# Sequence edits to an antibody Fv against SdhE

The target is the bacterial FAD assembly factor SdhE.

Target sequence: MNRMNMPETAPEDNISIKRKQLLFRSWHRGTREIDLLLGKFADSHVPGFGAEELALYDRFLNNSDPDIYNWLTGQEPVPPAEDTAVVQLLLAFYRQK

Starting Fv, numbered sequentially along each chain: VH: EVQLVESGGGLVQPGGSLRLSCAASGFDIYGIFIHWVRQAPGKGLEWVASIFAIADDIYYADSVKGRFTISADTSKNTAYLQMNSLRAEDTAVYYCARLPDTYPEDSPFGVSYWGQGTLVTVSS VL: DIQMTQSPSSLSASVGDRVTITCRASQSIGSSLAWYQQKPGKAPKLLIYSASNLQSGVPSRFSGSRSGTDFTLTISSLQPEDFATYYCQQDGITPDKVTFGQGTKVEIK

This is the structural model for those sequences.
Amino acid sequence: MNRMNMPETAPEDNISIKRKQLLFRSWHRGTREIDLLLGKFADSHVPGFGAEELALYDRFLNNSDPDIYNWLTGQEPVPPAEDTAVVQLLLAFYRQK
Amino acid sequence: EVQLVESGGGLVQPGGSLRLSCAASGFDIYGIFIHWVRQAPGKGLEWVASIFAIADDIYYADSVKGRFTISADTSKNTAYLQMNSLRAEDTAVYYCARLPDTYPEDSPFGVSYWGQGTLVTVSS
Amino acid sequence: DIQMTQSPSSLSASVGDRVTITCRASQSIGSSLAWYQQKPGKAPKLLIYSASNLQSGVPSRFSGSRSGTDFTLTISSLQPEDFATYYCQQDGITPDKVTFGQGTKVEIK
């Protein structure tokens, strides 16, 4: 059966699909440390994200793992271009010891 | 220079307790896994416990679960292994180690460092 | 749990021999395997990570390879300083277990 017969997806279905995709991408970076850092945040926050937050998080996940690691562990400051509301939530998630 | 230095080993009676320390220098322990690995005399390597302090992730081997507690004090850049209810089979050299990760080629986690080890002898 | 079965438990070889040590994982671990060398009284030294990547400073006579769940450490021409015990380690597909093989003692004739 070809995709031509699939029912039209509602906007809420697209958001649900995007959440699942970003949860999967967060846990499957390929190193244990990065998987844990992104995966635990995603489990806690992505289910509650709306379309805008999903788009911001999606864009953030395109950064390299070394950059993400250095930002989250405080080894380097987050560049202004990456300093979104979602990234601020992510930094706050790991700021305490 | 990257170093891991274990301390706190010694002779203890069965049922006793010891606390091992793993002081790190040249890198921060907060953002990496630190492992305790032990080696009984004449035997192979046995993983004991792991901590990833930034995410508060802690894991134990079944043989020590409930008796040992791993922790970290990031202000001192030091990991600890609190060993309670010690048994003769816990007799070993205890290493703290940074082990390589699963992937990738230029991962900051592909490096391995081991301390010199500290001997724990559990004997009556 | 993932079991790592290492063989042989010991071997004797002459300088110049090709030496092969095998680890078998009880289930798929991808390339998540490291090889270590340990000399008496010393901490283990990393040789190979991610199944086939040679650690910096390790001589090129050491190599690692994978076929499915079988992993091999090869020393192409054994040297006197290679007298040691070798361990494989499953290097963390899951964060809740680290597993070592039982070790292979290499003795020089």
């Amino acid at each position: 059966m070809n995709r031509m017969n699939m029912p039209e997806t509602a906007p809420e279905d697209n958001i649900s699909i995007k959440r699942k995709q970003l949860l999967f991408r967060s846990w499957h970076r390929g190193t244990r440390e990065i998987d844990l850092l992104l995966g635990k945040f995603a489990d806690s926050h992505v289910p509650g994200f709306g379309a805008e937050e999903l788009a911001l998080y999606d864009r953030f996940l395109n950064n390299s793992d070394p950059d993400i690691y250095n930002w989250l562990t405080g080894q380097e400051p987050v560049p202004p271009a990456e300093d979104t509301a979602v990234v601020q939530l992510l930094l706050a998630f790991y700021r305490q010891k | 220079e990257v170093q891991l230095v274990e301390s706190g080993g010694g002779l203890v009676q069965p049922g006793g307790s010891l606390r091992l320390s793993c002081a790190a220098s040249g890198f921060d322990i907060y953002g990496i896994f630190i492992h305790w690995v032990r080696q009984a005399p004449g035997k192979g390597l046995e993983w004991v416990a792991s901590i990833f302090a930034i995410a508060d992730d802690i894991y134990y081997a079944d043989s020590v679960k409930g008796r040992f507690t791993i922790s970290a004090d990031t202000s001192k850049n030091t990991a600890y292994l609190q060993m309670n209810s010690l048994r003769a089979e816990d007799t070993a050299v205890y290493y703290c180690a940074r082990l390589p990760d699963t992937y990738p080629e230029d991962s900051p986690f592909g490096v391995s460092y081991w301390g010199q080890g500290t001997l724990v002898t559990v004997s009556s | 749990d993932i079991q790592m079965t290492q063989s042989p438990s010991s071997l004797s070889a002459s300088v110049g021999d090709r030496v092969t040590i095998t680890c078998r994982a009880s289930q798929s671990i991808g390339s998540s395997l490291a090889w270590y060398q340990q000399k008496p009284g010393k901490a283990p030294k990393l040789l190979i990570y991610s199944a086939s990547n040679l650690q910096s400073g390790v001589p090129s006579r050491f190599s690692g390879s994978r076929s499915g769940t079988d992993f091999t450490l090869t020393i192409s021409s054994l040297q006197p300083e290679d007298f040691a015990t070798y361990y494989c380690q499953q290097d963390g597909i899951t964060p809740d277990k680290v597993t070592f093989g039982q070790g292979t003692k290499v003795e020089i004739k």

All structures and all effects of sequence changes are inferred from computational predictions, and none is measured.

## 1. Heavy G31->S

Under heavy G31->S, interaction with the target is predicted to be essentially unaffected. Serine keeps the backbone hydrogen bond to target Y69, adds a second bond to it and rests against target T73. Heavy R98 gains a salt bridge to target E33, while heavy Y30 loses its bond to target Y94. The gains and the loss may offset each other, and the starting design remains the parent sequence.

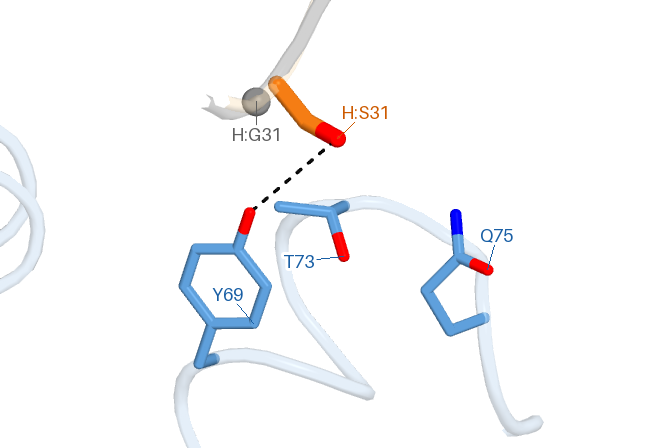
Heavy G31->S beside target Y69, T73 and Q75, with the old side chain in gray, the new one in orange and target residues in blue. Dashes in these pictures mark polar contacts in a single prediction; some don't hold up in repeat predictions, and the text doesn't count them.

## 2. Heavy Y30->V and light G92->Q

With heavy Y30->V and light G92->Q, the modelled grip on the target is looser than before. Heavy Y30 hydrogen bonds to the backbone of target Y94 and Q96, whereas valine makes no lasting contact. Light position 92 goes from no regular contact to grazing target R32. The lost hydrogen bonds are the likelier cause, although this mutant does not separate the edits. Neither is kept.

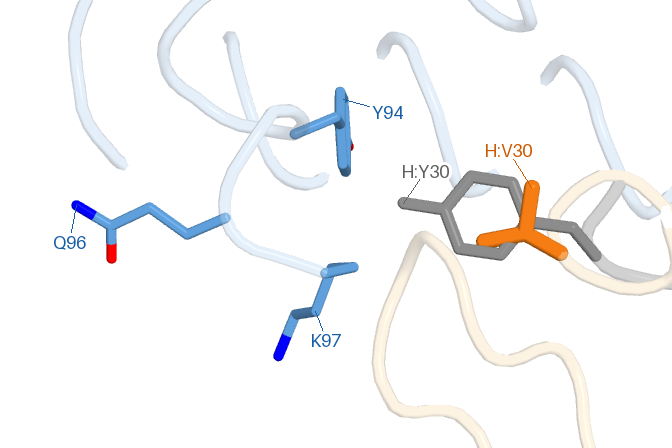
Heavy Y30->V in the double mutant, with target Y94, Q96 and K97.

## 3. Heavy Y30->V

Scoring heavy Y30->V alone suggests poorer predicted binding. The bonds to the backbone of target Y94 and Q96 again disappear, so this edit is harmful without any change to the light chain. Valine is short and has no hydroxyl, which probably leaves it unable to reach or bond with this stretch of the target. The parent sequence keeps its tyrosine.

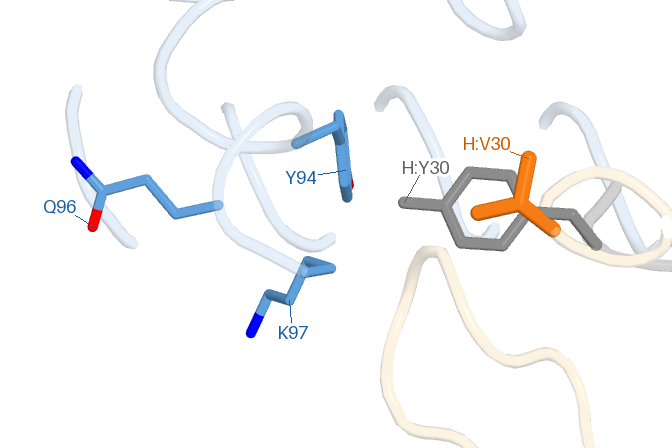
Heavy Y30->V alone, with target Y94, Q96 and K97.

## 4. Heavy F33->Y and A55->E

Under heavy F33->Y and A55->E, interaction is predicted to be strongly disfavoured. In the parent sequence, heavy F33 lies against target R32, E33 and L36, and the heavy A55 backbone bonds to target K40. The edits introduce a hydroxyl and a negative charge, but the mutant cannot be placed reliably on the target, so no new contacts are available to explain the decline. Both edits are dropped.

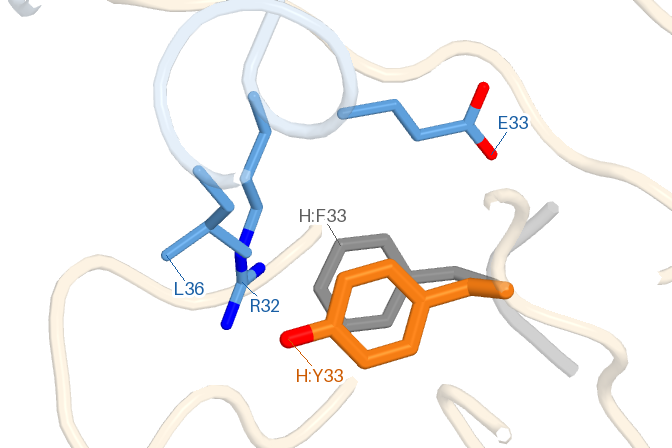
Heavy F33->Y with target R32, E33 and L36.

## 5. Heavy D101->S

The heavy D101->S mutant's predicted grip is tighter than before. In CDR-H3, the aspartate touches target T31 but holds its negative charge close to target E33. The neutral serine instead hydrogen bonds to that glutamate, and heavy Y103 picks up contact with target T31. Exchanging repulsion for a hydrogen bond plausibly accounts for the gain. This mutant becomes the parent sequence.

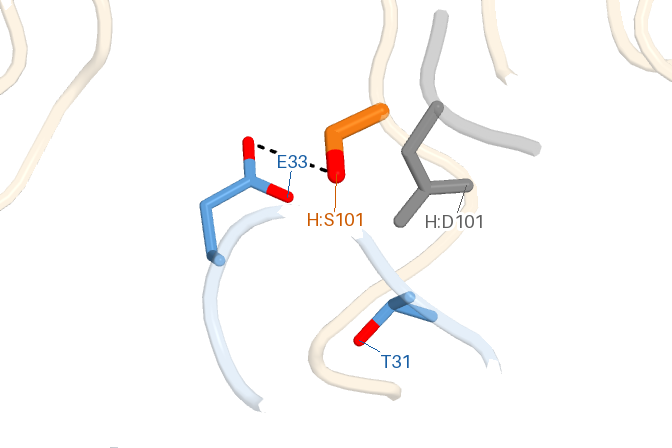
Heavy D101->S with target T31 and E33.

## 6. Heavy H35->Q

Scoring heavy H35->Q suggests little change in predicted binding. Neither histidine nor glutamine at this CDR-H1 position contacts the target consistently, which fits the neutral result. Elsewhere, light P95 gains a backbone hydrogen bond to target R32, and heavy T74 loses a bond to target Q96. The edit is not retained.

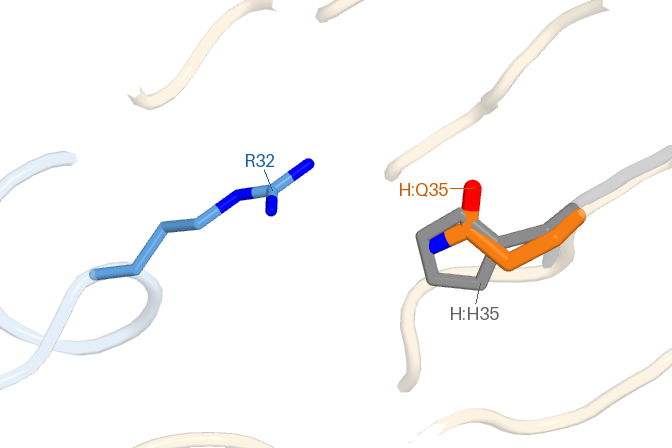
Heavy H35->Q with target R32.

## 7. Heavy I54->M

Under heavy I54->M, interaction is expected to be about the same. The CDR-H2 isoleucine sits in a largely hydrophobic patch formed by target L37, T73 and Y94. Methionine keeps these contacts and extends to target L72, while heavy F33 gains a backbone bond to target E33. The patch appears to accept a longer, flexible side chain without rewarding it, and isoleucine stays.

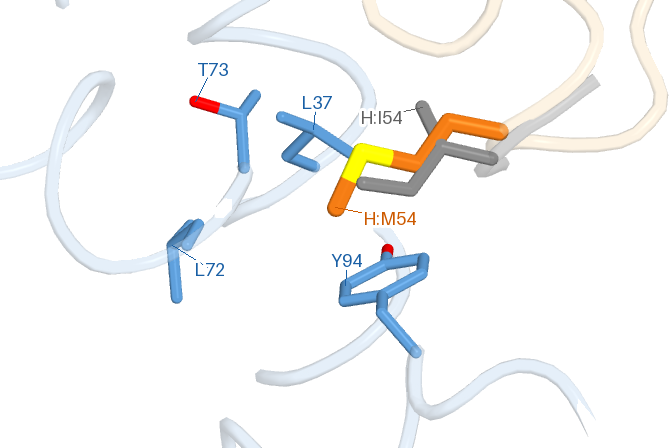
Heavy I54->M with target L37, L72, T73 and Y94.

## 8. Heavy I32->F and Y103->A

With heavy I32->F and Y103->A, the computed grip is tighter than before. Heavy position 32 only brushes target Y69 with either side chain. Heavy Y103 contacts target T31, I34, D65 and P66 and bonds to the D65 backbone, whereas alanine merely grazes T31. Heavy F109 gains contact with target T31, and heavy T74 loses its bond to target Q96.

These changes, mostly losses, do not readily explain the gain. Removing the tyrosine may let CDR-H3 settle more comfortably, but neither edit can be credited alone. Both enter the parent sequence.

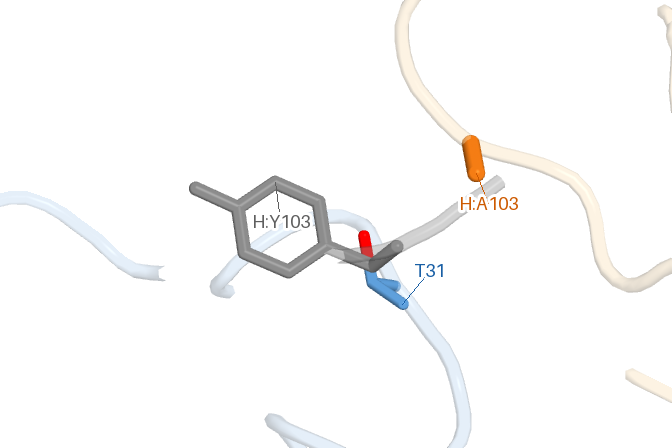
Heavy Y103->A near target T31, with the old binder superimposed on the new pose.

## 9. Heavy F52->L and A103->G

Scoring heavy F52->L with A103->G suggests much poorer predicted binding. Heavy F52 spans target E33, L36 and L37, while leucine here reaches only L36. Glycine, like alanine, just skims target T31. New contacts, including a backbone bond from heavy T102 to target T31, do not compensate. Reduced packing combined with a more flexible CDR-H3 could be responsible, and the pair is discarded.

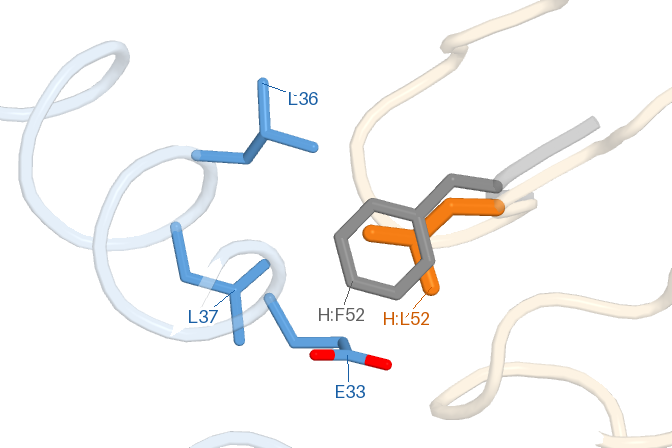
Heavy F52->L in the double mutant, with target E33, L36 and L37.

## 10. Heavy G31->L and I54->F

Under heavy G31->L and I54->F, interaction is predicted to be sharply disfavoured. Leucine keeps the backbone bond to target Y69 and adds contact with target T73 and Q75, while phenylalanine adds target L72 to the isoleucine's contacts. However, heavy Y30 loses its bond to target Y94, and heavy F52 loses target L36. Two enlarged side chains meeting target T73 may crowd the site and displace their neighbours. The parent sequence is unchanged.

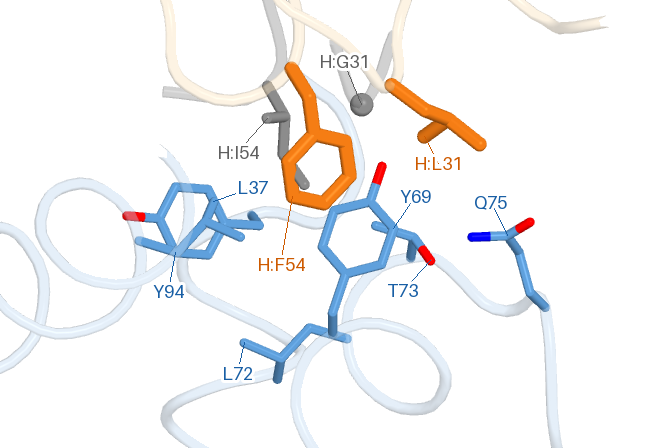
Heavy I54->F and G31->L with target L37, Y69, L72, T73, Q75 and Y94.

## 11. Heavy F33->L and Y59->V

With heavy F33->L and Y59->V, the modelled grip is tighter than before. Leucine holds target R32 and E33 but gives up L36, and valine loses the tyrosine's faint contact with target R32 and L36. Backbone hydrogen bonds appear from heavy D56 to target K40 and from heavy T102 to target T31, and heavy F109 reaches target I34. Trimming two aromatic residues may let the surrounding loops seat better, though their separate effects are unknown. Both edits are carried forward.

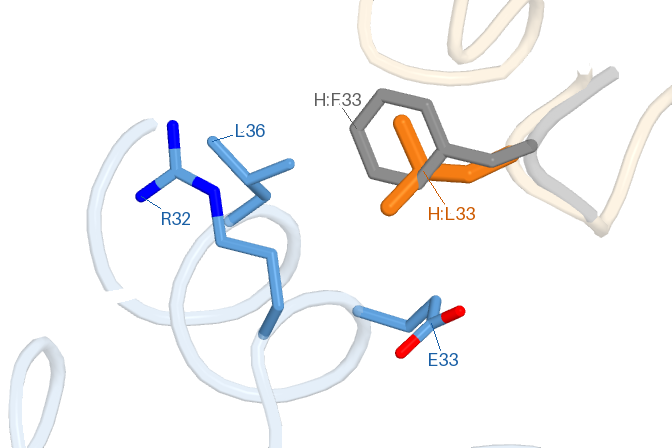
Heavy F33->L with target R32, E33 and L36.

## 12. Heavy I54->V and S101->G

Scoring heavy I54->V with S101->G points to far poorer predicted binding. Valine retains target L37 and Y94 but loses T73. Glycine gives up the serine's hydrogen bond to target E33 and only brushes target T31 and R32. The backbone bonds of heavy D56 and T102 also vanish, although light P95 engages target R32. Both shortened side chains remove contacts, so either or both may contribute. Neither edit is kept.

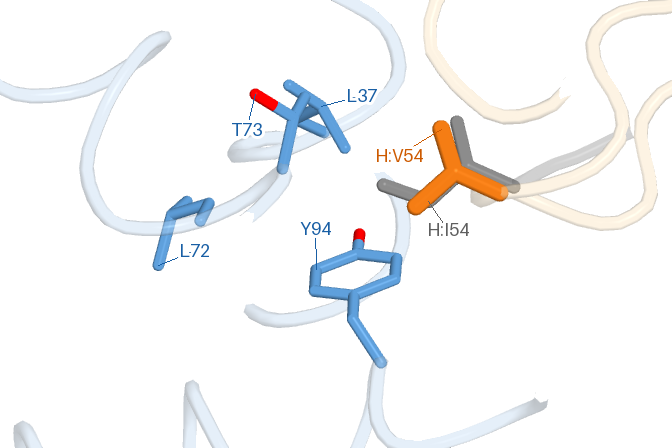
Heavy I54->V with target L37, L72, T73 and Y94.

## 13. Heavy F52->L

Under heavy F52->L alone, interaction is predicted to be largely unaffected. Leucine keeps target E33 and L36 but loses L37. Heavy L33 gains contact with target L36 and a backbone bond to target E33, perhaps offsetting that loss and others at heavy D56 and F109. This tolerance suggests that the decline in mutant 9 involves heavy A103->G or the combination, although the parent sequences differ. Phenylalanine is retained.

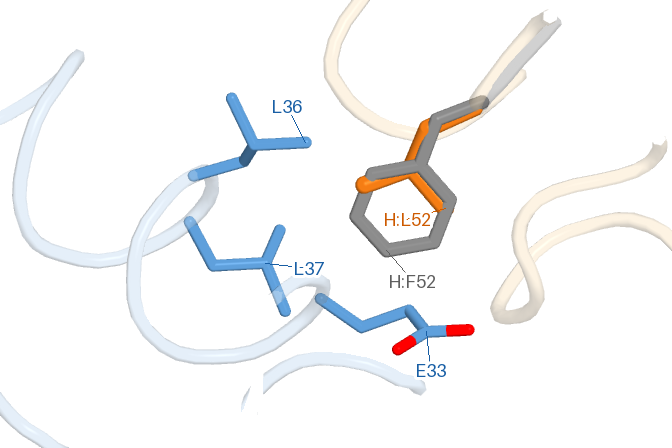
Heavy F52->L alone, with target E33, L36 and L37.

## 14. Light I93->W and T94->V

With light I93->W and T94->V, the predicted grip is no tighter or looser than before. In CDR-L3, the isoleucine only skirts target G30, R32 and D35. Tryptophan lies against target H28 and D35 and hydrogen bonds to the latter, while light position 94 makes no persistent contact in either form. The added contacts bring no evident benefit, and the edits are left behind.

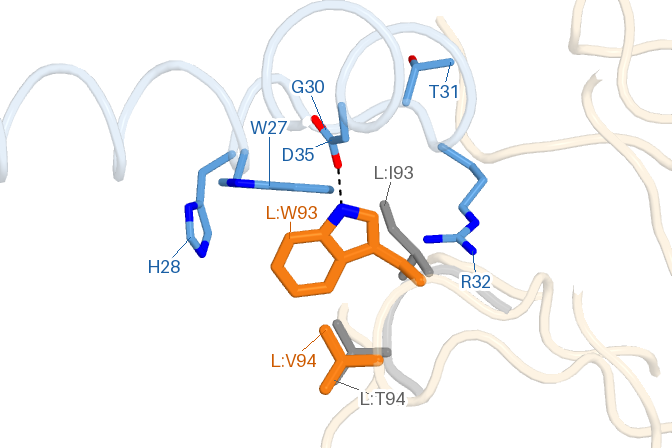
Light I93->W and T94->V with target W27, H28, G30, T31, R32 and D35.

## 15. Heavy F109->L and light I93->H

Scoring heavy F109->L with light I93->H suggests roughly unchanged predicted binding. Heavy F109 covers target T31, E33, I34 and Y69, of which leucine keeps E33 and Y69. Histidine turns the marginal contacts of light I93 into packing against target G30, T31 and R32 and a hydrogen bond to target D35. The effects may cancel, or both may be small. The parent sequence stands.

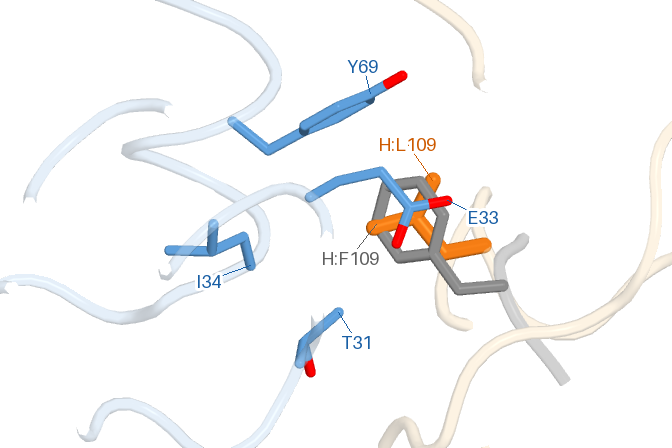
Heavy F109->L with target T31, E33, I34 and Y69.

## 16. Light I93->Y

Under light I93->Y, interaction is expected to be essentially unaffected. Tyrosine forms no stable contact in place of the isoleucine's glancing ones with target G30, R32 and D35. Together with the tryptophan and histidine mutants, this suggests that the position contributes little whether or not it reaches the target. The edit is not adopted.

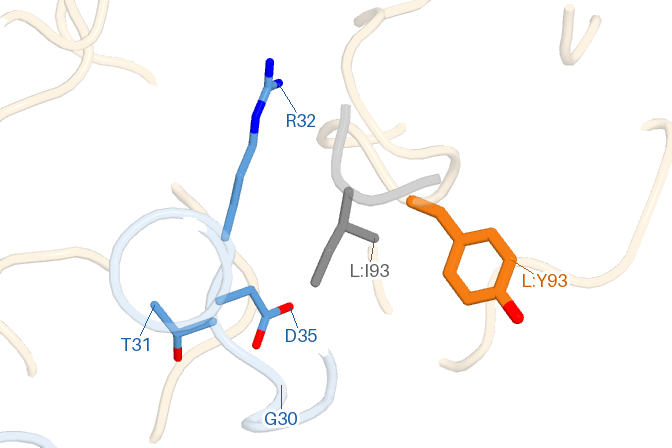
Light I93->Y with target G30, T31, R32 and D35.

## 17. Heavy D57->T and light D96->I

With heavy D57->T and light D96->I, the computed grip is looser than before. Heavy D57 touches target L36 and forms a salt bridge with target K40, whereas threonine offers the lysine only packing and a hydrogen bond. The backbone bonds from heavy A55 and D56 to that lysine also disappear. Light I96 keeps contact with target R32 and adds target L36, but removes a negative charge beside the arginine. Weaker pairing with these basic residues is a plausible cause, though the edits are not separated. Both are rejected.

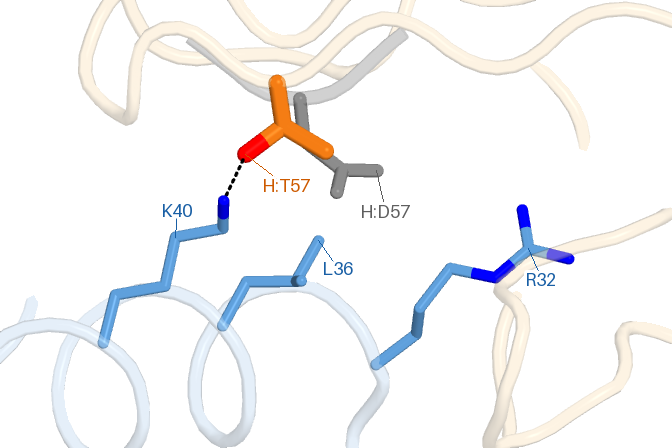
Heavy D57->T with target R32, L36 and K40.

## Final design and target preferences

The best design is mutant 11, which carries heavy I32->F, F33->L, Y59->V, D101->S and Y103->A with an unchanged light chain. It is predicted to bind far better than the starting design, and its interface is modelled with confidence.

Final sequence: VH: EVQLVESGGGLVQPGGSLRLSCAASGFDIYGFLIHWVRQAPGKGLEWVASIFAIADDIVYADSVKGRFTISADTSKNTAYLQMNSLRAEDTAVYYCARLPSTAPEDSPFGVSYWGQGTLVTVSS VL: DIQMTQSPSSLSASVGDRVTITCRASQSIGSSLAWYQQKPGKAPKLLIYSASNLQSGVPSRFSGSRSGTDFTLTISSLQPEDFATYYCQQDGITPDKVTFGQGTKVEIK

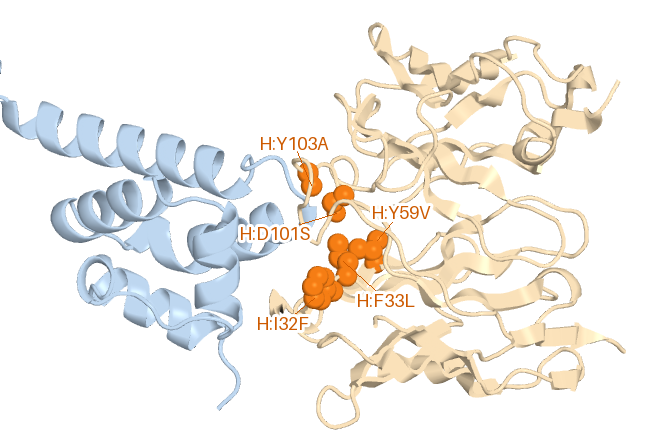
The final complex, with the target in pale blue, the binder in pale orange and side chains that differ from the start as orange spheres.

The predictions favour a binder that suits the target's local charges. Heavy position 101 does best with a small, neutral hydrogen bond donor facing target E33, and serine there is the only gain traced to a single edit. Target K40 appears to prefer an acid at heavy 57, supported by backbone bonds from heavy A55 and D56, while light D96 lies against target R32. Heavy 30 favours tyrosine, which reaches the target Y94 backbone, and the backbones of heavy G31 and T102 bond to target Y69 and T31, respectively.

The favoured packing comes from hydrophobic side chains of suitable size. Heavy 54 accepts isoleucine or methionine against target L37, T73 and Y94. Heavy L33, F52 and F109 surround target E33 and its neighbours, with leucine tolerated at 52 in the final design and at 109 alongside light I93->H. Smaller residues at heavy 33, 59 and 103 are favoured within the pairs tested, while changes at heavy 35 and light 93 offer little.

The predictions argue against a negative charge beside target E33, valine at heavy 30, and removing the acids at heavy 57 and light 96 together. The largest declines come from paired heavy chain edits: enlarging 31 and 54, combining F33->Y with A55->E, or placing glycine at 101 or 103 while shrinking a CDR-H2 hydrophobic residue. Extra contacts alone are a poor guide to predicted binding on this surface.